Client: The target is phosphopantetheine adenylyltransferase from Bacteroidota: MKKAVFSGSFDPITKGHEDIVMKALPLFDEVIVAIGINNVKKYTFSLEQRIQWIKDTFADCPKVKVMSYEGLTVNFCKENGANFIIRGLRGAADLEYETTIAEANKKINPDVETVFFLTEPSLRCVSSTVVKDLLKHNYPVAGFVPDKVVIKSI

The starting binder is a nanobody: QVQLVESGGGLVQAGDSLTLSCAASGRTSSISTMGWFRQHPGKEREFVASILLIGSGTYYADSVKGRFTISRDDVKNMVYLQMNSLKPEDTAVYYCAASNELEFGTEAEEYNYWGQGTQVTVSS

Modelled complex:
């Protein structure tokens, strides 16, 4: 059984996140979309709301599970029998960053491999930070978040 | 639970080099990443560099890449910032920070612990 973990804050989930998960689904038996919690970080949206948006996004995808966790992603992988971490790459600038983290993760848990998916060019400018900035200035966020994600205000 | 103390700041001339040090004490086994931020007068803290404490990885802001080097000494629980070819625009209060997460955090709110800051002034 091939399980993969896609971790992030998902504050909120974006079309970029959705795209990466959809690309991963054909390769794995299960994809855990895992919200990493940092106790000192101020999140814009509640954990409950972020979980619900992920559930809504992947409601028709029985391979997708939603979980939250604290601590290192590779330890979460071990606890859940996941041997794969999936990440998106938006461009060459991400490559150095992401490969370095992947190497550090491999040192901690050699049984975990990181698999990268290329982000669609049209989604490279999509991020949770951009979505939050648009909301702060009362601009619409349709086209940046999954269709089933409705955000009233920040 | 983790305490960070910076040292090594001061007044230098443009083109000079300076090394900042950050000593970590307390429950240091809980931290996975350390970094440096700086704050210009009237501005928010901005990312300078970070280093993973597990594995071997560093990450730099574009404005300092090639001039600054972050390094660590695990036995002493020290992180260093070697600053070469200093410019007047490098003048700022430099802060050491540490995070429980294994990521190159480029935003201040991603860091759990902070030092008091050390002033670096680069005159022309």
């Amino acid at each position: 059984m091939k399980k993969a973990v896609f971790s992030g804050s998902f504050d909120p989930i974006t079309k970029g996140h959705e795209d990466i998960v959809m690309k991963a689904l054909p390769l794995f038996d299960e994809v855990i979309v895992a919200i990493g919690i940092n106790n000192v970080k101020k999140y814009t949206f509640s954990l409950e709301q972020r979980i619900q948006w992920i559930k809504d996004t992947f409601a028709d995808c029985p391979k997708v599970k939603v979980m939250s966790y604290e601590g290192l992603t590779v330890n979460f992988c071990k606890e859940n029998g996941a041997n794969f971490i999936i990440r998106g790459l938006r461009g060459a600038a991400d490559l150095e960053y992401e490969t370095t983290i992947a190497e550090a993760n491999k040192k901690i848990n050699p049984d975990v491999e990181t698999v990268f998916f290329l982000t669609e060019p049209s989604l490279r400018c999509v991020s949770s930070t951009v979505v939050k900035d648009l909301l702060k200035h009362n601009y619409p966020v349709a086209g940046f978040v999954p269709d089933k994600v409705v955000i009233k205000s920040i | 639970q983790v305490q960070l103390v910076e040292s090594g700041g001061g007044l230098v001339q443009a083109g000079d080099s300076l090394t900042l040090s950050c000593a970590a004490s307390g429950r240091t086994s809980s931290i996975s990443t350390m970094g440096w931020f700086r704050q210009h007068p009237g501005k928010e803290r901005e990312f300078v560099a970070s280093i993973l404490l597990i594995g071997s990885g560093t990450y730099y802001a574009d404005s300092v890449k090639g001039r600054f080097t972050i390094s660590r000494d695990d036995v002493k629980n020290m992180v260093y910032l070697q600053m070469n070819s200093l410019k007047p625009e490098d003048t700022a209060v430099y802060y050491c920070a540490a995070s429980n997460e294994l990521e190159f955090g480029t935003e201040a709110e991603e860091y759990n612990y902070w030092g008091q800051g050390t002033q670096v002034t680069v005159s022309s």

Where do they meet?

Consultant: The site comprises the target's helical residues Tyr97, Thr100, Ile101, Glu103, Ala104, Asn105, Lys107 and Ile108, and its loop residues Asn38, Val40, Lys41 and Leu72. The nanobody approaches mainly through CDR2 and CDR3, and numbering is sequential along each chain. None of these binders has been made or assayed, so structures and binding effects alike are predictions.

Client: What does the first trial, S56K in CDR2, do?

Consultant: Predicted affinity is essentially unchanged. The binder's Ser56 only grazes the target's Thr100, and the longer, charged lysine finds no lasting partner. The starting design remains the incumbent, the best so far.

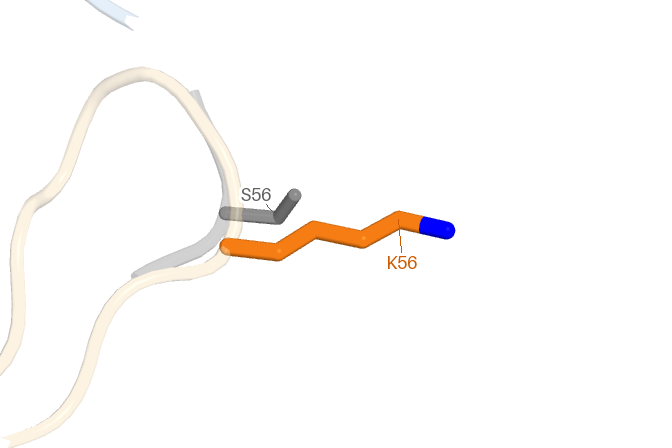
S56K is shown with no target residue near enough to draw; in close-ups the old side chain is gray, the new one orange and target residues blue. Only one of the repeated predictions is pictured each time, with dashes for its possible hydrogen bonds; the text counts only contacts that most of the models share.

Client: And I54V, in the same loop?

Consultant: It is predicted to strengthen binding. The binder's Ile54 rests against the target's Ile108, while valine reaches both Ile108 and Lys107. Being one carbon smaller but still branched and hydrophobic, it may settle more closely against the helix. Val54 joins the incumbent.

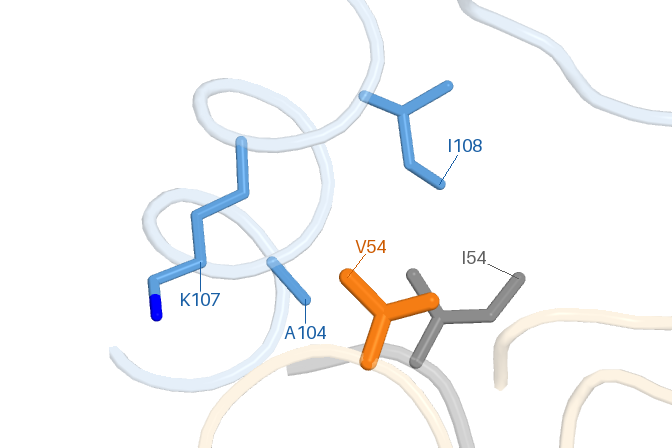
I54V is shown with the target's Ala104, Lys107 and Ile108.

Client: What about G57H in CDR2 with L102W in CDR3?

Consultant: Predicted affinity falls sharply, and the pair is discarded. In the incumbent, Gly57 brushes the target's Thr100, and Leu102 lies against the target's Ala104 and Asn105. The variant cannot be placed reliably, so its contacts are unknown. Both replacements add bulk and could crowd the helix, but neither can be blamed individually.

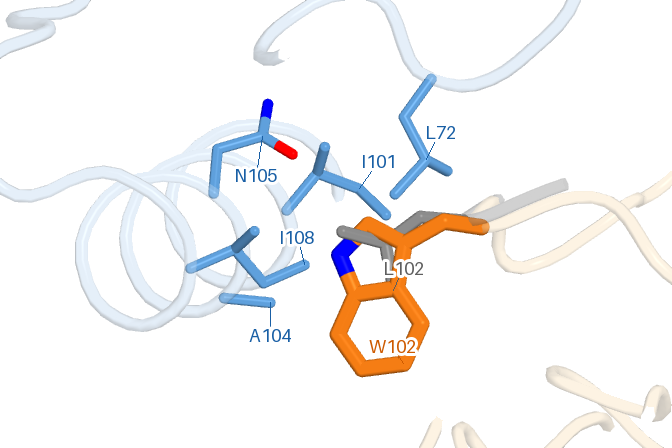
L102W is shown with the target's Leu72, Ile101, Ala104, Asn105 and Ile108.

Client: What happens with G57D alone?

Consultant: This is predicted to weaken binding severely, again without a trustworthy arrangement of the complex, so Gly57 stays. Both variants lacking this glycine fare badly. Perhaps there is little room beside the target's Thr100, or the loop needs a backbone shape that glycine adopts most easily.

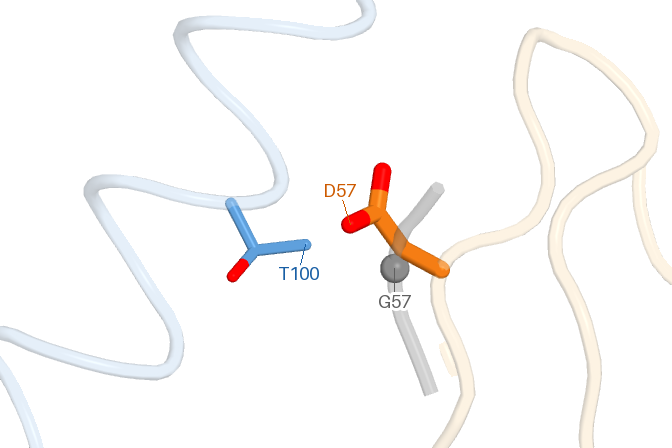
G57D is shown with the target's Thr100.

Client: How does S32Y in CDR1 fare?

Consultant: Predicted affinity rises. The binder's small Ser32 scarcely reaches the target's Leu72, whereas tyrosine lies against both Leu72 and Ile108. Its ring probably covers hydrophobic surface that serine leaves exposed. The incumbent now carries Tyr32 and Val54.

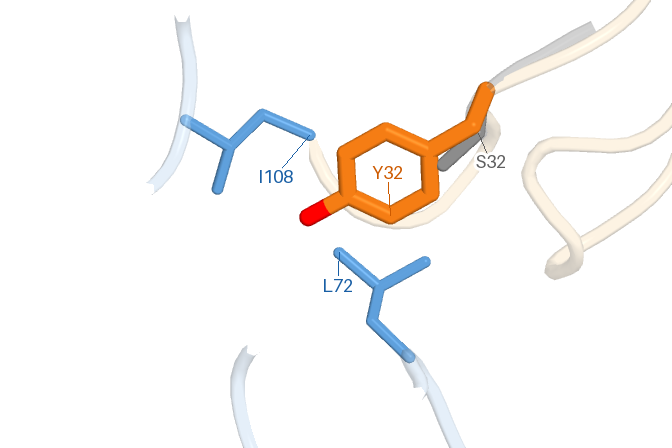
S32Y is shown with the target's Leu72 and Ile108.

Client: And F104Y in CDR3?

Consultant: The replacement is predicted to weaken binding, so Phe104 stays. That phenylalanine nestles against the target's Tyr97, Thr100 and Ile101, and its backbone hydrogen-bonds to Tyr97. Tyrosine keeps the packing with Tyr97 and Ile101 and hydrogen-bonds to Thr100, but the backbone bond disappears, as does one from the binder's Glu103 to Tyr97. In this setting, the new bond apparently does not repay those losses.

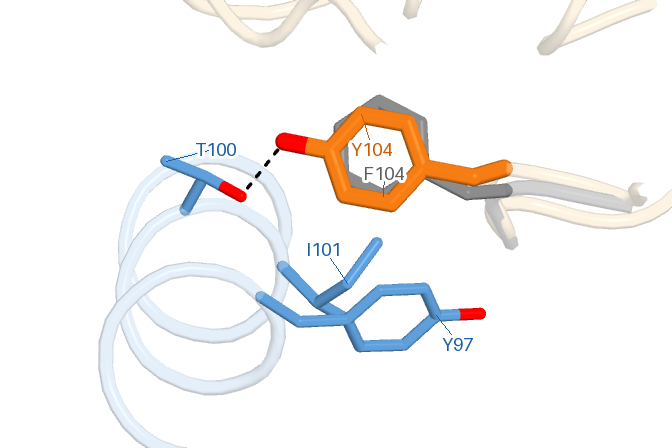
F104Y is shown with the target's Tyr97, Thr100 and Ile101.

Client: What does E101G, also in CDR3, do?

Consultant: Predicted affinity holds level, and the incumbent stands. The binder's Glu101 touches and hydrogen-bonds to the target's Asn38, while glycine makes no persistent contact. The bond from the binder's Glu103 to the target's Tyr97 also goes. These polar contacts may be worth little, since water can supply similar partners.

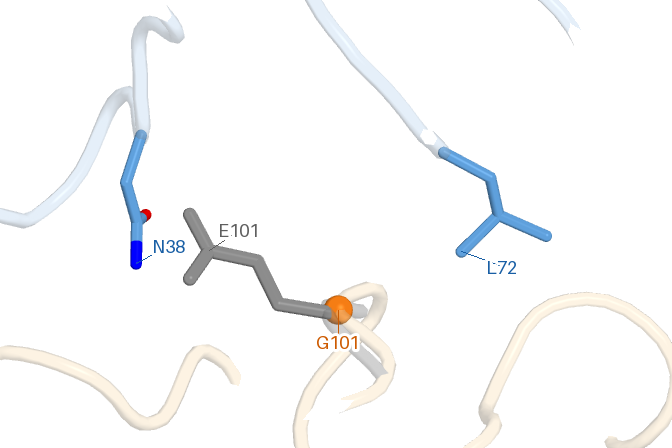
E101G is shown with the target's Asn38 and Leu72.

Client: How about Y32H together with F104L?

Consultant: There is no clear shift in predicted affinity, and neither is adopted. The binder's His32 keeps the target's Leu72 but loses Ile108. Its Leu104 still leans on the target's Tyr97, without the backbone bond or the contacts with Thr100 and Ile101. The binder's Tyr59 and Glu103 also let go of Tyr97. The thinner interface does not explain the level result.

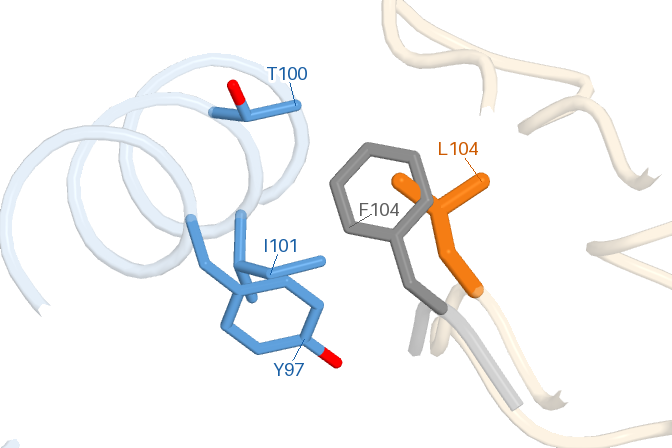
F104L is shown with the target's Tyr97, Thr100 and Ile101.

Client: And Y32F with V54L?

Consultant: Together they are predicted to weaken binding greatly, and both are dropped. The incumbent's Tyr32 covers the target's Leu72 and Ile108, and its Val54 meets Ala104, Lys107 and Ile108. The variant has no dependable placement to compare. Leucine's different branching might fit the helix poorly, or the tyrosine hydroxyl might matter; this trial cannot separate the two.

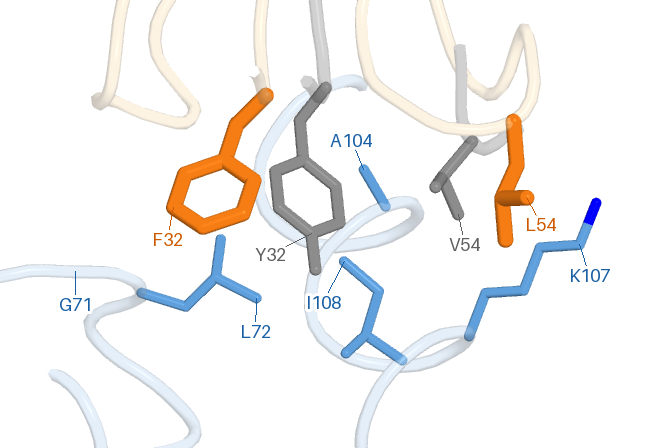
Y32F and V54L are shown with the target's Gly71, Leu72, Ala104, Lys107 and Ile108.

Client: What follows from L52A in CDR2?

Consultant: Predicted affinity drops steeply. The binder's Leu52 sits against the target's Ile101, and with alanine the complex can no longer be modelled with confidence. The shorter side chain probably leaves a gap in an important hydrophobic contact. Leu52 is retained.

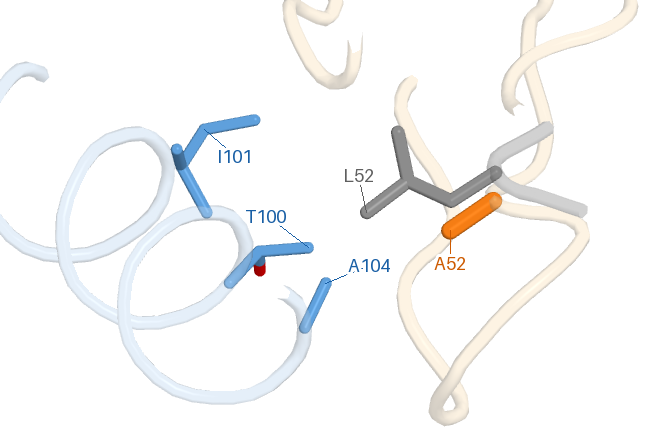
L52A is shown with the target's Thr100, Ile101 and Ala104.

Client: What about G105L in CDR3?

Consultant: It leaves predicted affinity about where it is. Neither glycine nor leucine at this binder position engages the target consistently, so the added hydrophobic group seems to have nothing to cover. The incumbent keeps Gly105.

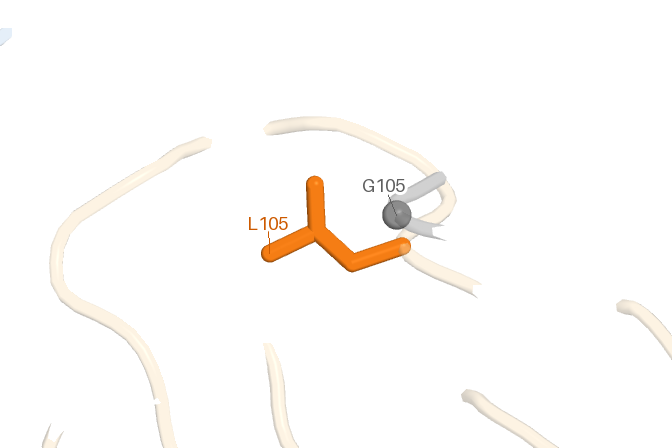
G105L is shown with no target residue near enough to draw.

Client: And the charge reversal E103R in CDR3?

Consultant: Predicted affinity hardly moves, so the binder keeps Glu103. That glutamate hydrogen-bonds to the target's Tyr97, whereas arginine loses the bond and puts positive charge near the target's Lys41. Both effects look unfavorable, but solvent may soften them.

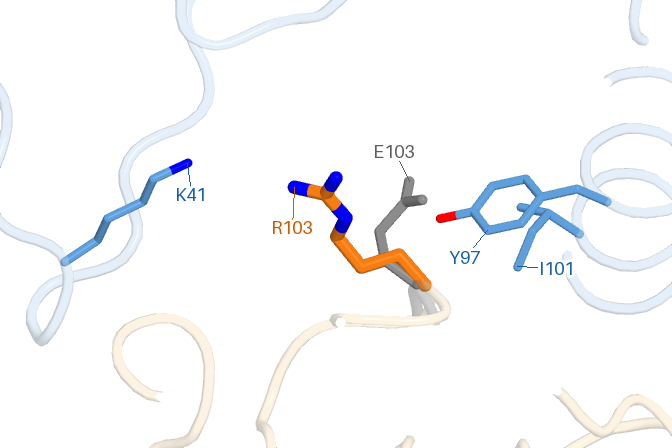
E103R is shown with the target's Lys41, Tyr97 and Ile101.

Client: What does Y111F, further along CDR3, do?

Consultant: Predicted affinity falls, and Tyr111 stays. Either ring only skims the target's Val40, so direct contact does not account for the difference. The binder's Glu103 loses its bond to the target's Tyr97, but that also happens in trials with level outcomes. The hydroxyl may instead help hold CDR3 in shape.

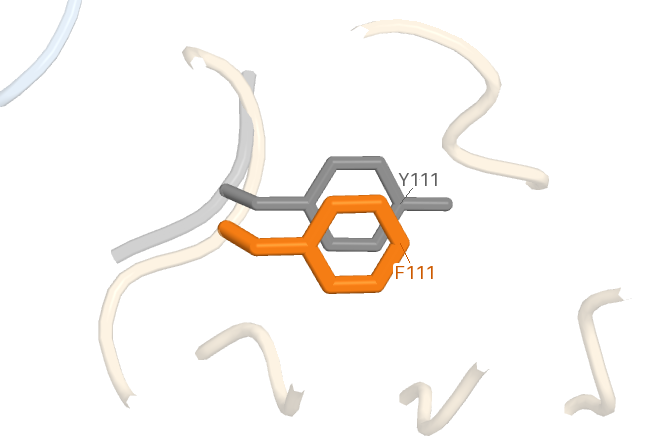
Y111F is shown with no target residue near enough to draw.

Client: And S99L, near the beginning of CDR3?

Consultant: This replacement is predicted to strengthen binding, and Leu99 enters the incumbent. The binder's serine has no regular partner on the target, and leucine just brushes Asn38. Meanwhile, the binder's Glu101 and Glu103 lose their hydrogen bonds to the target's Asn38 and Tyr97, respectively. The contacts do not explain the gain, though leucine may support the loop from within.

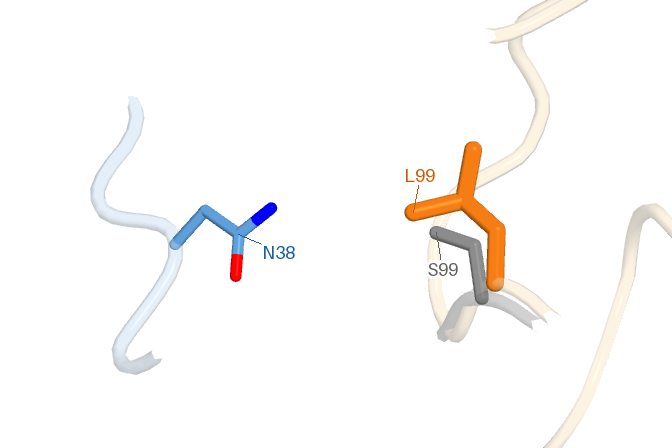
S99L is shown with the target's Asn38.

Client: What happens when E101G and F104Y are combined on this incumbent?

Consultant: Predicted affinity rises, and both are carried forward. At binder position 101, glutamate's contact with the target's Asn38 gives way to glycine's light touch on Leu72. At binder position 104, tyrosine preserves the packing with the target's Tyr97 and Ile101, and turns the Thr100 contact into a hydrogen bond.

Earlier, E101G alone was neutral and F104Y alone unfavorable. The Leu99 incumbent already lacks the hydrogen bonds those replacements removed, so they may now cost less. Glycine could also let the loop accommodate tyrosine, and neither replacement can take the credit alone.

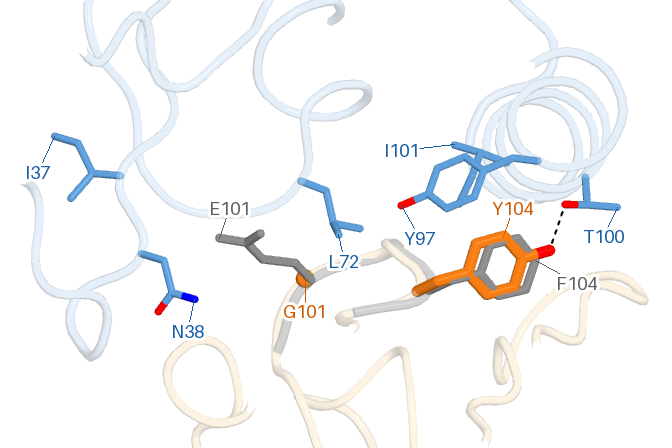
F104Y and E101G are shown with the target's Ile37, Asn38, Leu72, Tyr97, Thr100 and Ile101.

Client: How does S56K fare in this setting?

Consultant: Predicted affinity is again much the same. The binder's Ser56 now hydrogen-bonds to the target's Glu103, and lysine gives that up without forming a stable salt bridge. An opposite charge nearby does not guarantee pairing, and the serine's bond seems dispensable. The incumbent is unchanged.

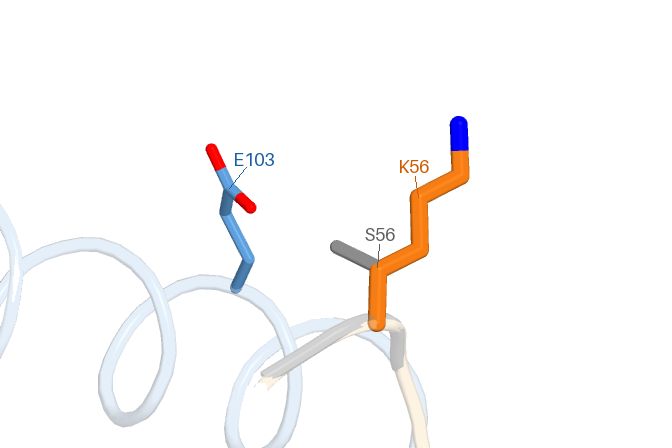
S56K is shown with the target's Glu103.

Client: And Y104T?

Consultant: No appreciable change in affinity is predicted, so Tyr104 stays. Threonine still touches the target's Tyr97, but gives up the Ile101 contact and the hydrogen bond to Thr100. The binder's Tyr59 now bonds to Thr100 instead, which may compensate for the smaller side chain.

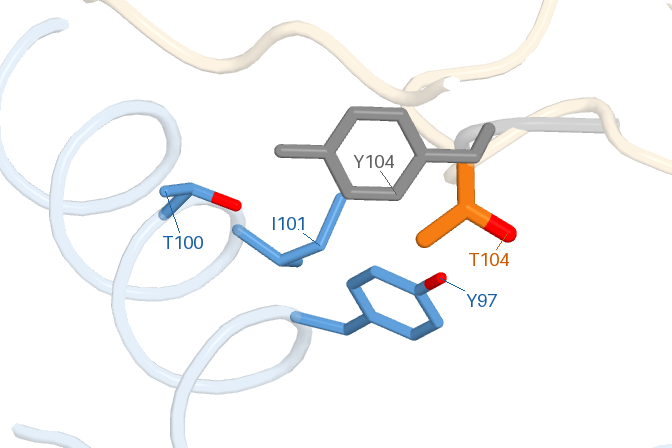
Y104T is shown with the target's Tyr97, Thr100 and Ile101.

Client: Which design is best overall?

Consultant: The one carrying S32Y, I54V, S99L, E101G and F104Y. Its predicted binding is far stronger than the starting design's, and its interface is modelled with confidence.

Its sequence is: QVQLVESGGGLVQAGDSLTLSCAASGRTSSIYTMGWFRQHPGKEREFVASILLVGSGTYYADSVKGRFTISRDDVKNMVYLQMNSLKPEDTAVYYCAALNGLEYGTEAEEYNYWGQGTQVTVSS

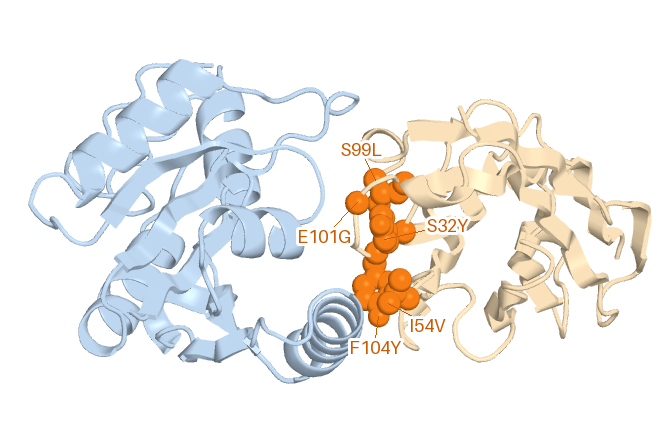
The whole final complex is shown with the target pale blue, the binder pale orange and the side chains that differ from the start as orange spheres.

Client: What does this target want from a binder?

Consultant: The predictions favor well-fitted hydrophobic cover for its helical face and neighboring Leu72. That means the binder's Leu52 against the target's Ile101, a compact Val54 against Ala104, Lys107 and Ile108, and a Tyr32 ring spanning Leu72 and Ile108. The binder's Leu102 covers the target's Ala104 and Asn105, while its Tyr59 and Tyr104 meet Tyr97. At the edge, the binder's Glu110 backbone bonds to the target's Asn38, and its Asn112 touches Val40.

Within CDR3, the predictions favor Leu99 and Tyr111, possibly for loop shape. Tyrosine at binder position 104 is favored alongside Leu99 and Gly101, although threonine does about as well there. Positive charge at binder positions 56 or 103, or leucine at 105, brings no predicted gain.

The predictions argue against shrinking the binder's Leu52 to alanine, replacing its Gly57, or removing its Tyr111 hydroxyl. They also disfavor Y32F with V54L, and G57H with L102W, though those verdicts belong to the pairs.